Q: The target is the S4 domain-containing protein YaaA: MVQKIKIDTEYITLGQFLKLAELIDSGGMAKWFLSEYEIKVNGQQDQRRGRKLRAGDKISIQNAGSFEIV

The starting nanobody, numbered sequentially along its chain, is: EVQVVESGGGLVQPGGSLRLSCAASGFSSSFSISQIGWYRQAPGNQHERVAIIVNELPLPYPDSVKGRFTISRDNAKNTGYLQMNSLKSEDTAVYYCATRLLSRDGIRYDYWGQGTQVTVSS

Here is the predicted structure of the unmutated complex.
């Protein structure tokens, strides 16, 4: 089961994704979240706050499920 | 029609415990519950997020309840729980449950219950 996260721009950053998916309350918490939880982008671990995510990219977070940018 | 119903509220003395339940129903097996959250509003205060569980991952609790409250879920029963221990008078509030359903196509739908009163008083 995969939650779709709609964007209306060419891309969003991984940090912006965390706020948009409501995994953090503010952008300032992205550094903390990325230090605490393992994230995979398209099957590969990526903890960079500035990682660009475009339509079709898939994000998985251990125990929190999977997301797709649309 | 999708329904979200809270239960388990009531009157309890300081230091006591309560377990709130949040039962979701009225949706087909092609939907799943992706998120359950608990919020509260006390007289004279704004709404406060108390606990959220995303799939199987509880998000960090606010300092006001950390170490005393625990969110959990039972997927077979489509029910979320809030275990509240070491209750204080400051925890007196109406507690609301919100559920996020996810369709097979990945579209999210949010539903709220009507709330359950918790009163902590000696």
């Amino acid at each position: 089961m995969v939650q779709k996260i709609k964007i209306d721009t060419e891309y969003i950053t991984l940090g912006q994704f965390l706020k948009l998916a409501e995994l953090i309350d503010s952008g300032g918490m992205a550094k903390w979240f990325l230090s605490e939880y393992e994230i995979k982008v398209n099957g590969q671990q990526d903890q960079r706050r500035g990682r660009k995510l475009r339509a079709g990219d898939k994000i998985s977070i251990q125990n929190a499920g999977s997301f797709e940018i649309v | 029609e999708v329904q979200v119903v809270e239960s388990g509220g009531g009157l309890v003395q300081p230091g006591g415990s309560l377990r709130l339940s949040c039962a979701a129903s009225g949706f087909s097996s092609s939907f799943s519950i992706s998120q359950i959250g608990w919020y509260r509003q006390a007289p004279g205060n704004q709404h406060e997020r108390v606990a959220i569980i995303v799939n199987e991952l509880p998000l960090p609790y606010p300092d006001s309840v950390k170490g005393r409250f625990t969110i959990s879920r039972d997927n077979a029963k489509n029910t979320g729980y809030l275990q509240m221990n070491s209750l204080k008078s400051e925890d007196t509030a109406v507690y609301y449950c919100a559920t996020r359903l996810l369709s097979r196509d990945g579209i999210r739908y949010d539903y709220w219950g009507q709330g359950t009163q918790v009163t902590v008083s000696s």

All structures and binding effects here are computed predictions, not measurements.

What does Q35P/V54F do in the first trial?

A: It is predicted to be deleterious. In the starting design, our template, CDR1 Gln35 grazes target Glu22, and CDR2 Val54 rests against target Leu23 and Ala64. The variant cannot be placed reliably on the target. Proline may distort the backbone, or phenylalanine may be too bulky, but the two effects cannot be separated.

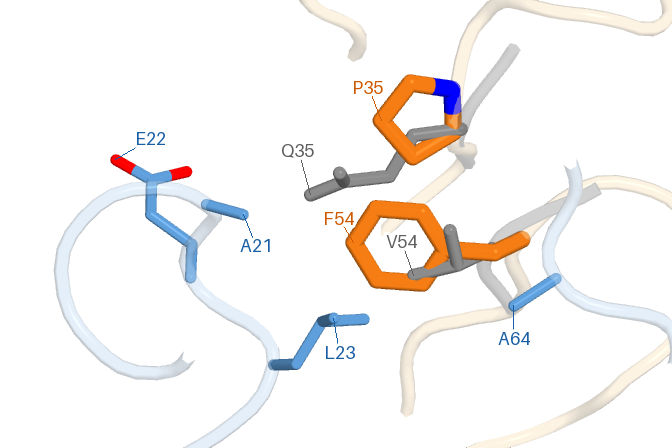
Q35P/V54F laid onto the earlier design's pose near target Glu22, Leu23 and Ala64, with old side chains gray, new ones orange and target residues blue. Each close-up shows one of several predicted models, with close polar atoms joined by dashes; the description keeps to bonds found in a majority of the models.

Q: What about L57T?

A: It comes out far behind in the prediction. CDR2 Leu57 lies against target Tyr37, Asn63 and Ala64, and its backbone hydrogen-bonds to that of Asn63. With threonine, no dependable binding mode emerges. The shorter, more polar side chain probably cannot cover the same surface.

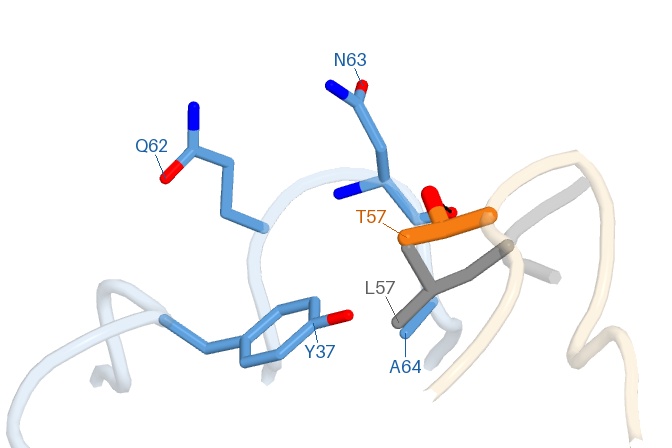
L57T beside target Tyr37, Gln62, Asn63 and Ala64.

Q: How does S32G/L57F fare?

A: The pair is predicted to weaken binding. It alters both CDR1 Ser32, which contacts target Met1, and the leucine beside target Tyr37, and the resulting complex is too uncertain to read. Phenylalanine is hydrophobic but may have the wrong shape, while glycine may loosen CDR1. Either could be responsible.

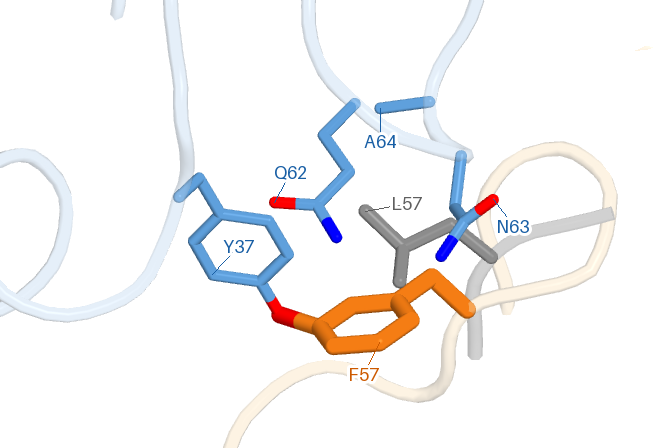
L57F with target Tyr37, Asn63 and Ala64.

Q: And S34N/N55L?

A: This variant falls behind in the prediction, so the template stands. Binder Ser34 lightly touches target Gln3, and binder Asn55 sits against target Ala64. Both replacements enlarge a side chain, and leucine also removes a polar amide, but without a trustworthy model of the variant the cause stays open.

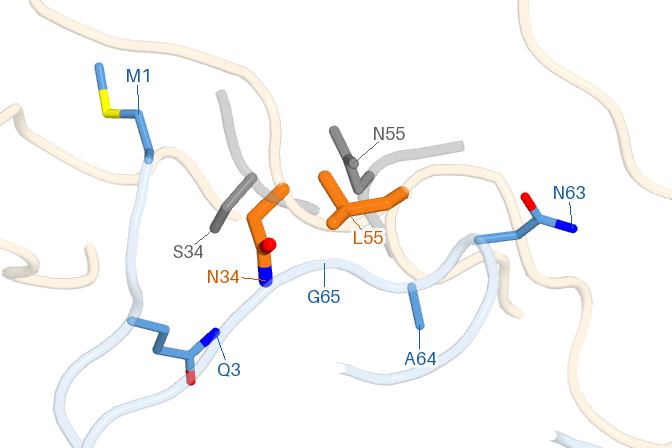
S34N/N55L near target Met1, Gln3, Asn63 and Ala64.

Q: What happens with S32E/S103D?

A: It is predicted to be beneficial and becomes the template. Binder Glu32 keeps serine's contact with target Met1, and CDR3 Asp103 now brushes Met1, where Ser103 has no stable contact. Elsewhere, binder Arg108 gains a salt bridge to target Glu22. Negative charge may suit the target's positively charged amino terminus, though neither replacement can take the credit alone.

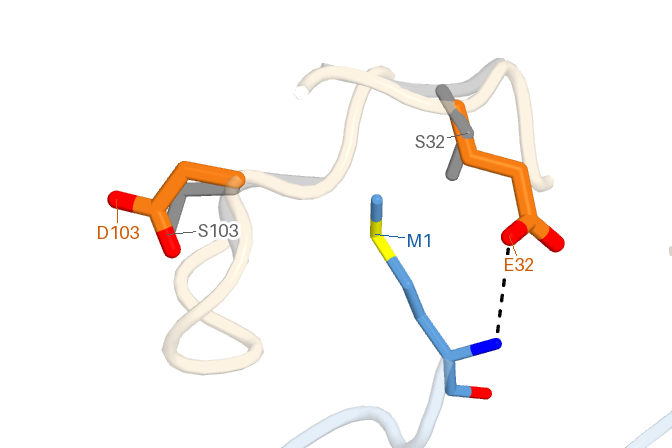
S32E/S103D around target Met1.

Q: What does N55S/L59N do to that template?

A: Predicted binding is much weaker. In the template, CDR2 Asn55 hydrogen-bonds to the backbone of target Asn63 and contacts Ala64, while binder Leu59 meets target Leu23. The variant has no reliable placement. Serine may be too short for that hydrogen bond, and asparagine is plausibly a poor partner for a leucine.

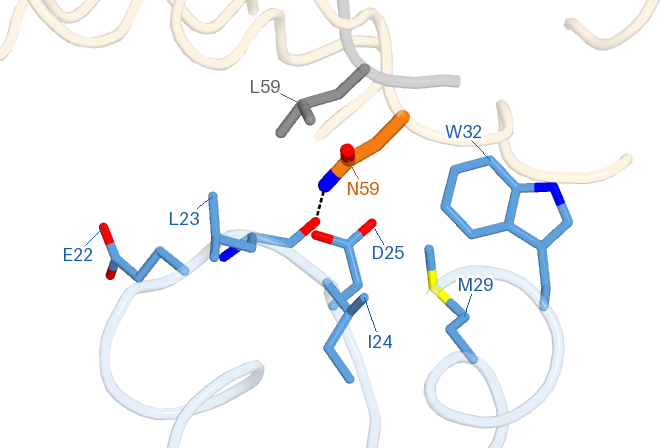
L59N near target Leu23, Asp25, Met29 and Trp32.

Q: How about D103M?

A: It is predicted to be deleterious, so the binder keeps Asp103. Aspartate and methionine both make only glancing contact with target Met1, so the contacts do not explain the difference. A longer-range benefit from negative charge is one possibility.

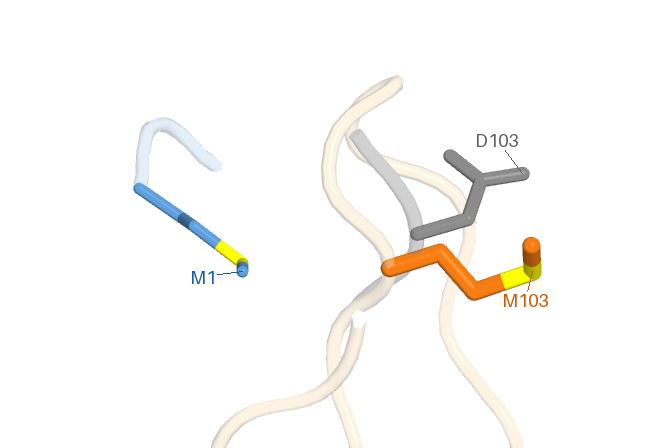
D103M next to target Met1.

Q: What is the effect of I107W?

A: It comes out ahead in the prediction and joins the template. CDR3 Ile107 has no lasting contact with the target here, whereas tryptophan reaches the target's strand residues Lys4 and Val70. Its broad ring can lie along the hydrocarbon part of a lysine and against a valine, which probably accounts for the gain.

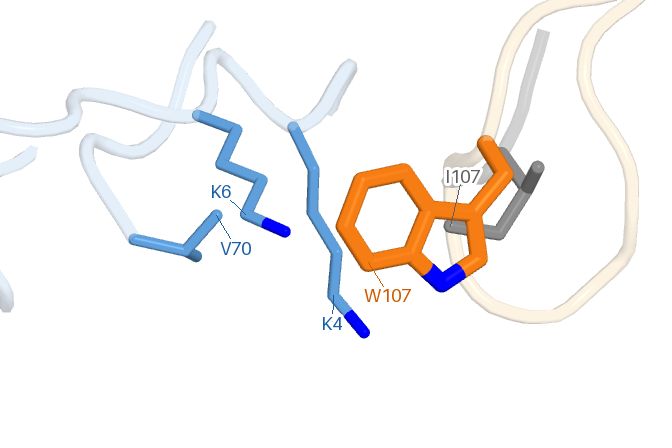
I107W with target Lys4, Lys6 and Val70.

Q: And L102Y, in the same loop?

A: That is predicted to be strongly deleterious. Binder Leu102 nestles against target Met1 and Gln3. Tyrosine retains those contacts and adds a hydrogen bond to Gln3, so the contacts alone do not account for the loss. The larger ring may fit awkwardly, and a new hydrogen bond need not repay the cost of taking polar groups out of water.

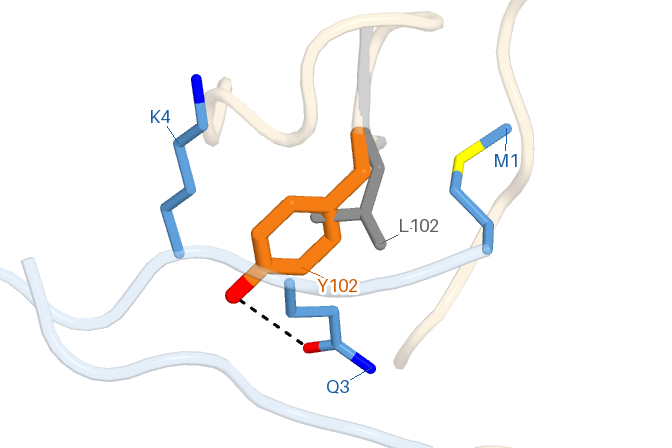
L102Y beside target Met1, Gln3 and Lys4.

Q: Where does R104A land?

A: It is predicted to be neutral, and the template keeps Arg104. Arginine and alanine alike only skim target Met1, which suggests that this CDR3 side chain contributes little through its length or charge.

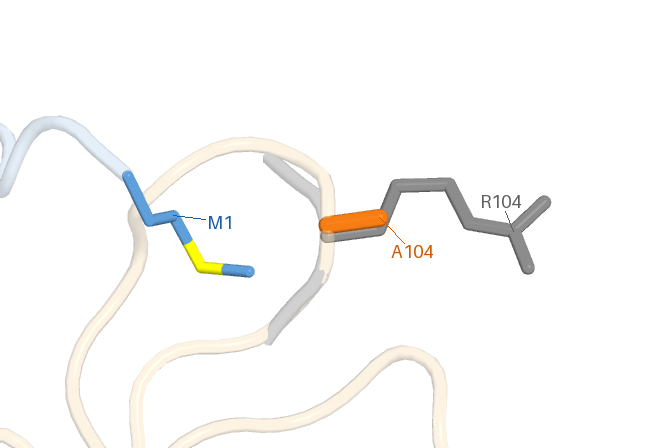
R104A near target Met1.

Q: What comes of D103S/W107E?

A: It comes out behind in the prediction. Binder Ser103 grazes target Met1 as aspartate does, but Glu107 trades tryptophan's packing against target Lys4 and Val70 for a faint touch on Lys4. Binder Arg108 also loses its salt bridge to target Glu22 and meets Gln3 instead. The blame cannot be divided, but placing an acid near the lysine yields no salt bridge in this model.

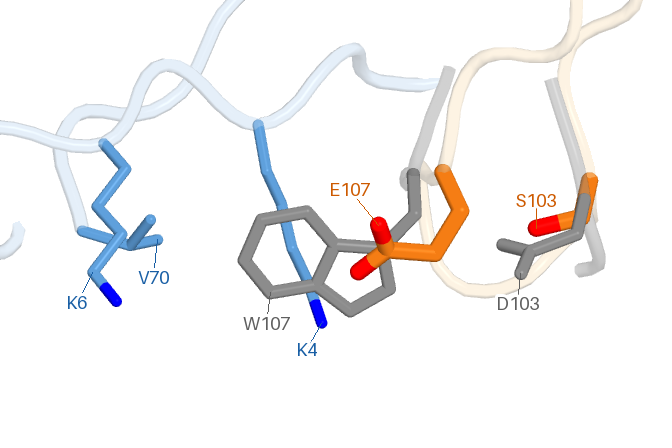
D103S/W107E with target Lys4, Lys6 and Val70.

Q: How does L59I compare?

A: Predicted binding is essentially unchanged, so Leu59 stays in the template. Isoleucine preserves the hydrophobic contact with target Leu23. Elsewhere, binder Gln35 gains a hydrogen bond to target Glu22 and framework Arg49 settles against target Asp25, while binder Arg108 loses its salt bridge to Glu22. These shifts may cancel or simply matter little.

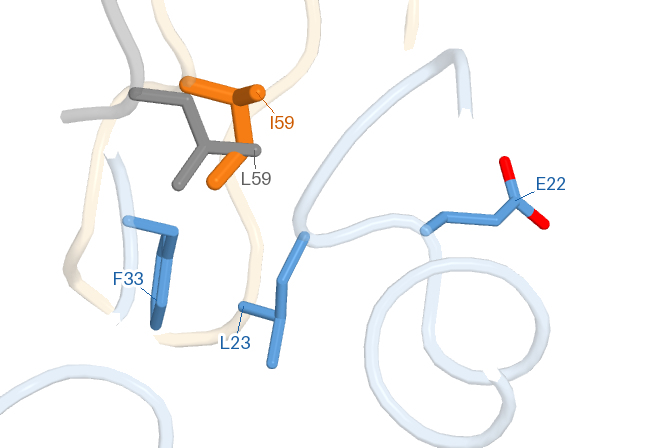
L59I near target Glu22, Leu23 and Phe33.

Q: What about Q35R?

A: It is predicted to strengthen binding greatly and is carried into the template. Where binder Gln35 only brushes target Glu22, arginine lies against that residue and hydrogen-bonds to its backbone. Its length probably lets it reach this target loop. The positive charge may also suit the acidic surroundings, although the modelled bond is to the backbone and is not a salt bridge.

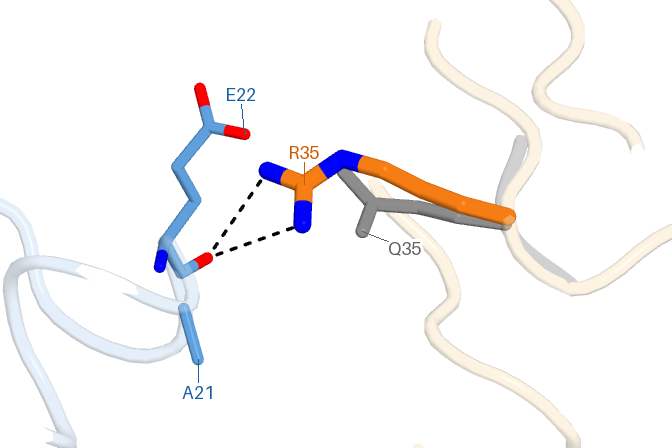
Q35R beside target Ala21 and Glu22.

Q: How does V54I/W107E turn out?

A: It falls far behind in the prediction. Binder Ile54 contacts target Leu23 and Ala64 as valine does. Binder Trp107, which in this template leans on target Lys4, gives way to a glutamate that hardly reaches it. Binder Arg35 gains a salt bridge to target Glu22, and Asn55 a hydrogen bond to the backbone of target Ala64, but these evidently do not compensate.

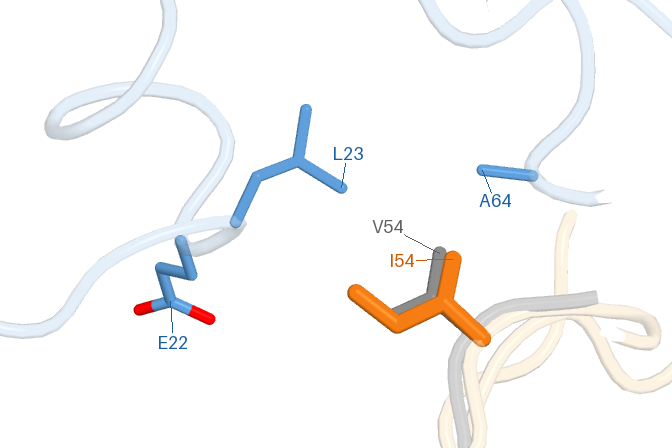
V54I with target Glu22, Leu23 and Ala64.

Q: And V54I by itself?

A: It is predicted to be deleterious, though less so than the pair, which implies that W107E adds a cost of its own. The contacts with target Leu23 and Ala64 persist, and binder Asn55 again gains its bond to the Ala64 backbone. No lost contact explains the result, but the space may be too tight for anything larger than valine.

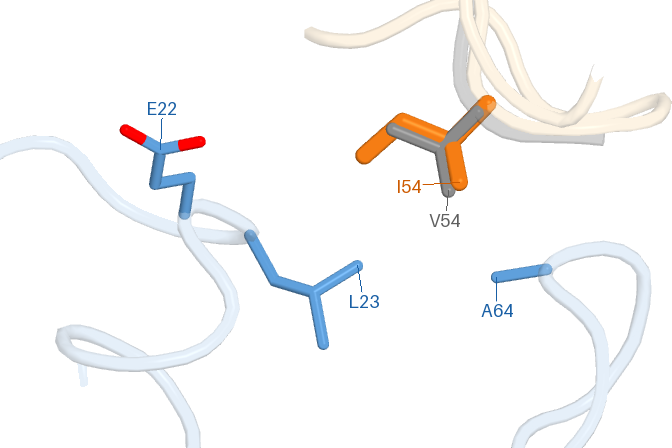
V54I alongside target Glu22, Leu23 and Ala64.

Q: What does L102T do?

A: The prediction is for weaker binding. Binder Thr102 keeps leucine's contact with target Gln3 but loses Met1, and binder Arg108 exchanges its salt bridge to target Glu22 for contact with Gln3. Taken with the tyrosine trial, this suggests that the site prefers a nonpolar side chain of leucine's size and shape.

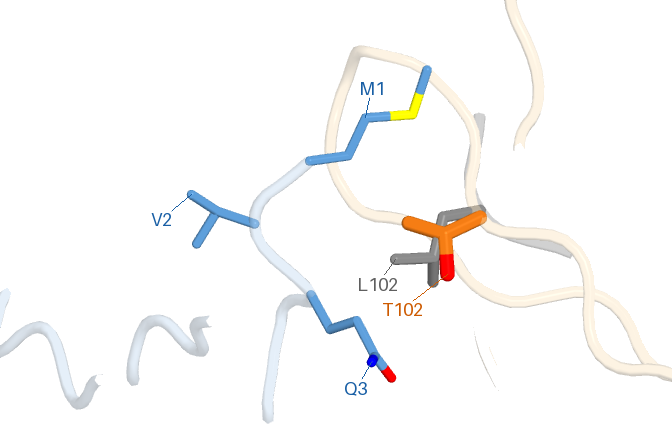
L102T near target Met1, Val2 and Gln3.

Q: How about D105S/W107I?

A: This pair trails the template in the prediction. Binder residue 105 hydrogen-bonds to target Lys4 through its backbone, so serine keeps that bond, while Ile107 has only marginal contact with Lys4 compared with tryptophan. Losing the ring is a plausible cause, in line with I107W, but losing the aspartate's charge may matter too.

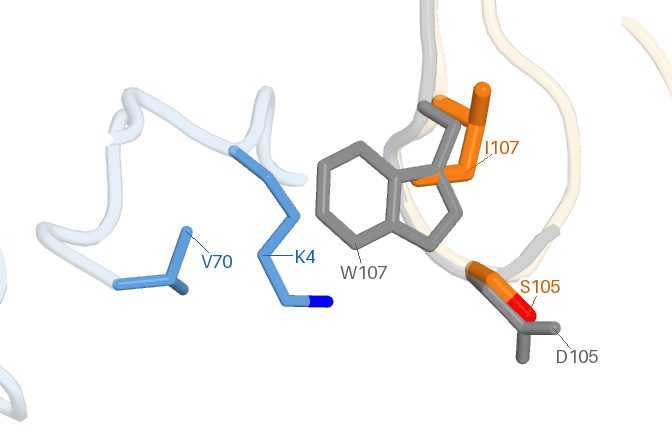
D105S/W107I with target Lys4 and Val70.

Q: What is the result for R35L/V54L?

A: It is predicted to weaken binding sharply. Binder Leu35 has no persistent target contact, giving up arginine's packing and hydrogen bond with target Glu22. Binder Leu54 still meets target Leu23 and Ala64, though it may crowd them. New contacts from binder Arg49, Asn55 and Arg100, to target Asp25, Ala64 and Gln3 respectively, do not make up the difference. Both replacements may contribute.

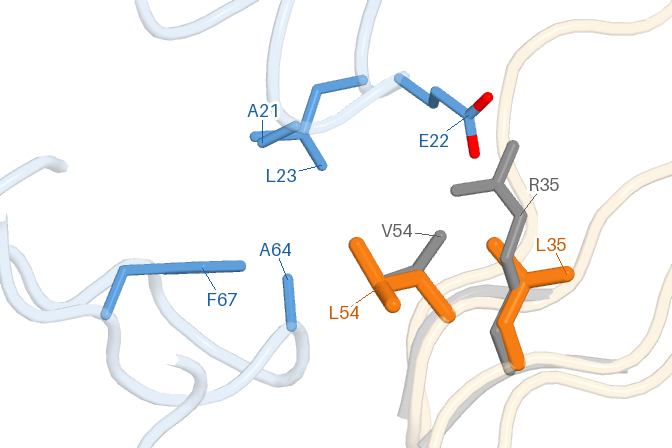
R35L/V54L near target Ala21, Glu22, Leu23 and Ala64.

Q: And E32P/W107I?

A: It comes out far behind in the prediction. Binder Pro32 still contacts target Met1, and Ile107 here stays against target Lys4, so the contacts offer little explanation. Proline removes a negative charge and constrains CDR1, while isoleucine offers less surface than tryptophan, and either may play a part.

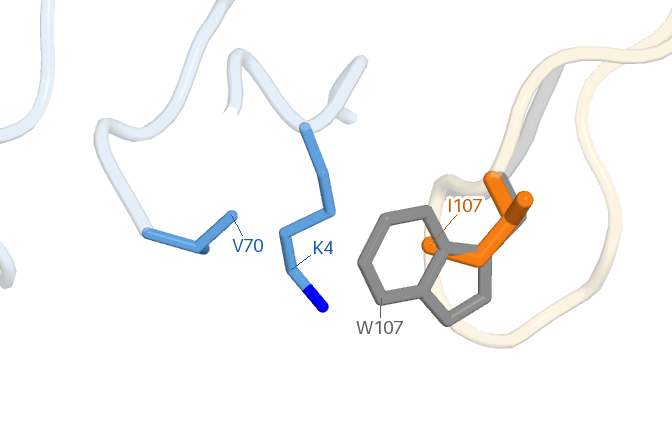
W107I beside target Lys4 and Val70.

Q: Which design ranks highest overall?

A: The template carrying S32E/Q35R/S103D/I107W, which is far ahead of the starting design in the prediction and has a confidently modelled interface.

Its sequence is: EVQVVESGGGLVQPGGSLRLSCAASGFSSSFEISRIGWYRQAPGNQHERVAIIVNELPLPYPDSVKGRFTISRDNAKNTGYLQMNSLKSEDTAVYYCATRLLDRDGWRYDYWGQGTQVTVSS

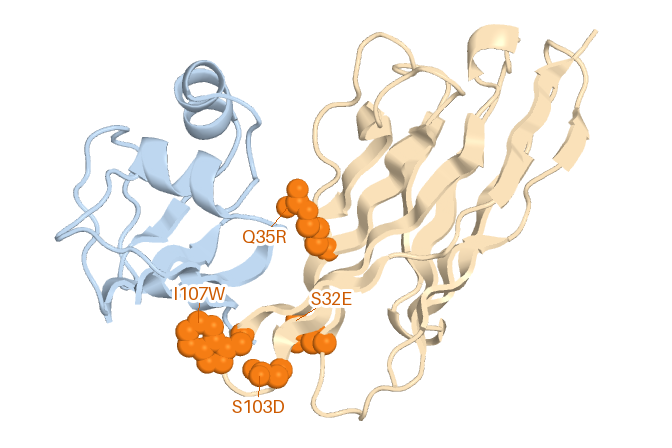
The whole final complex, with the target pale blue, the binder pale orange and the side chains that differ from the start as orange spheres.

Q: What does this target want from a binder?

A: The predictions favor arginines facing the target's acidic loop. Binder Arg35, the clearest single gain, bonds to the backbone of target Glu22. Binder Arg100 and Arg108 form salt bridges with that glutamate, and Arg49 with target Asp25, though no trial replaces these.

In CDR2, they favor closely fitted aliphatic side chains: valine at 54 against target Leu23 and Ala64, leucine at 57 against target Tyr37, and leucine or isoleucine at 59 against Leu23. Around these, binder Asn55 and the backbones of Glu56 and Leu57 hydrogen-bond to the backbone of target Asn63, and binder Pro60 rests on target Trp32.

Along the start of the target chain, they favor leucine at binder position 102 against Met1 and Gln3, tryptophan at 107 against Lys4, and acidic residues at 32 and 103, taken together, near Met1. The backbones of binder Asp105 and Gly106 also hold target Lys4, while position 104 tolerates alanine.

They disfavor enlarging binder Val54, threonine at 57, tyrosine or threonine at 102, methionine at 103 and giving up Trp107. Variants with proline at 32 or 35, leucine at 35, asparagine at 59 or a replaced Asn55 also fall behind, although each carries a second replacement. An extra hydrogen bond is no guarantee of stronger predicted binding, so the fit of the whole side chain deserves as much attention.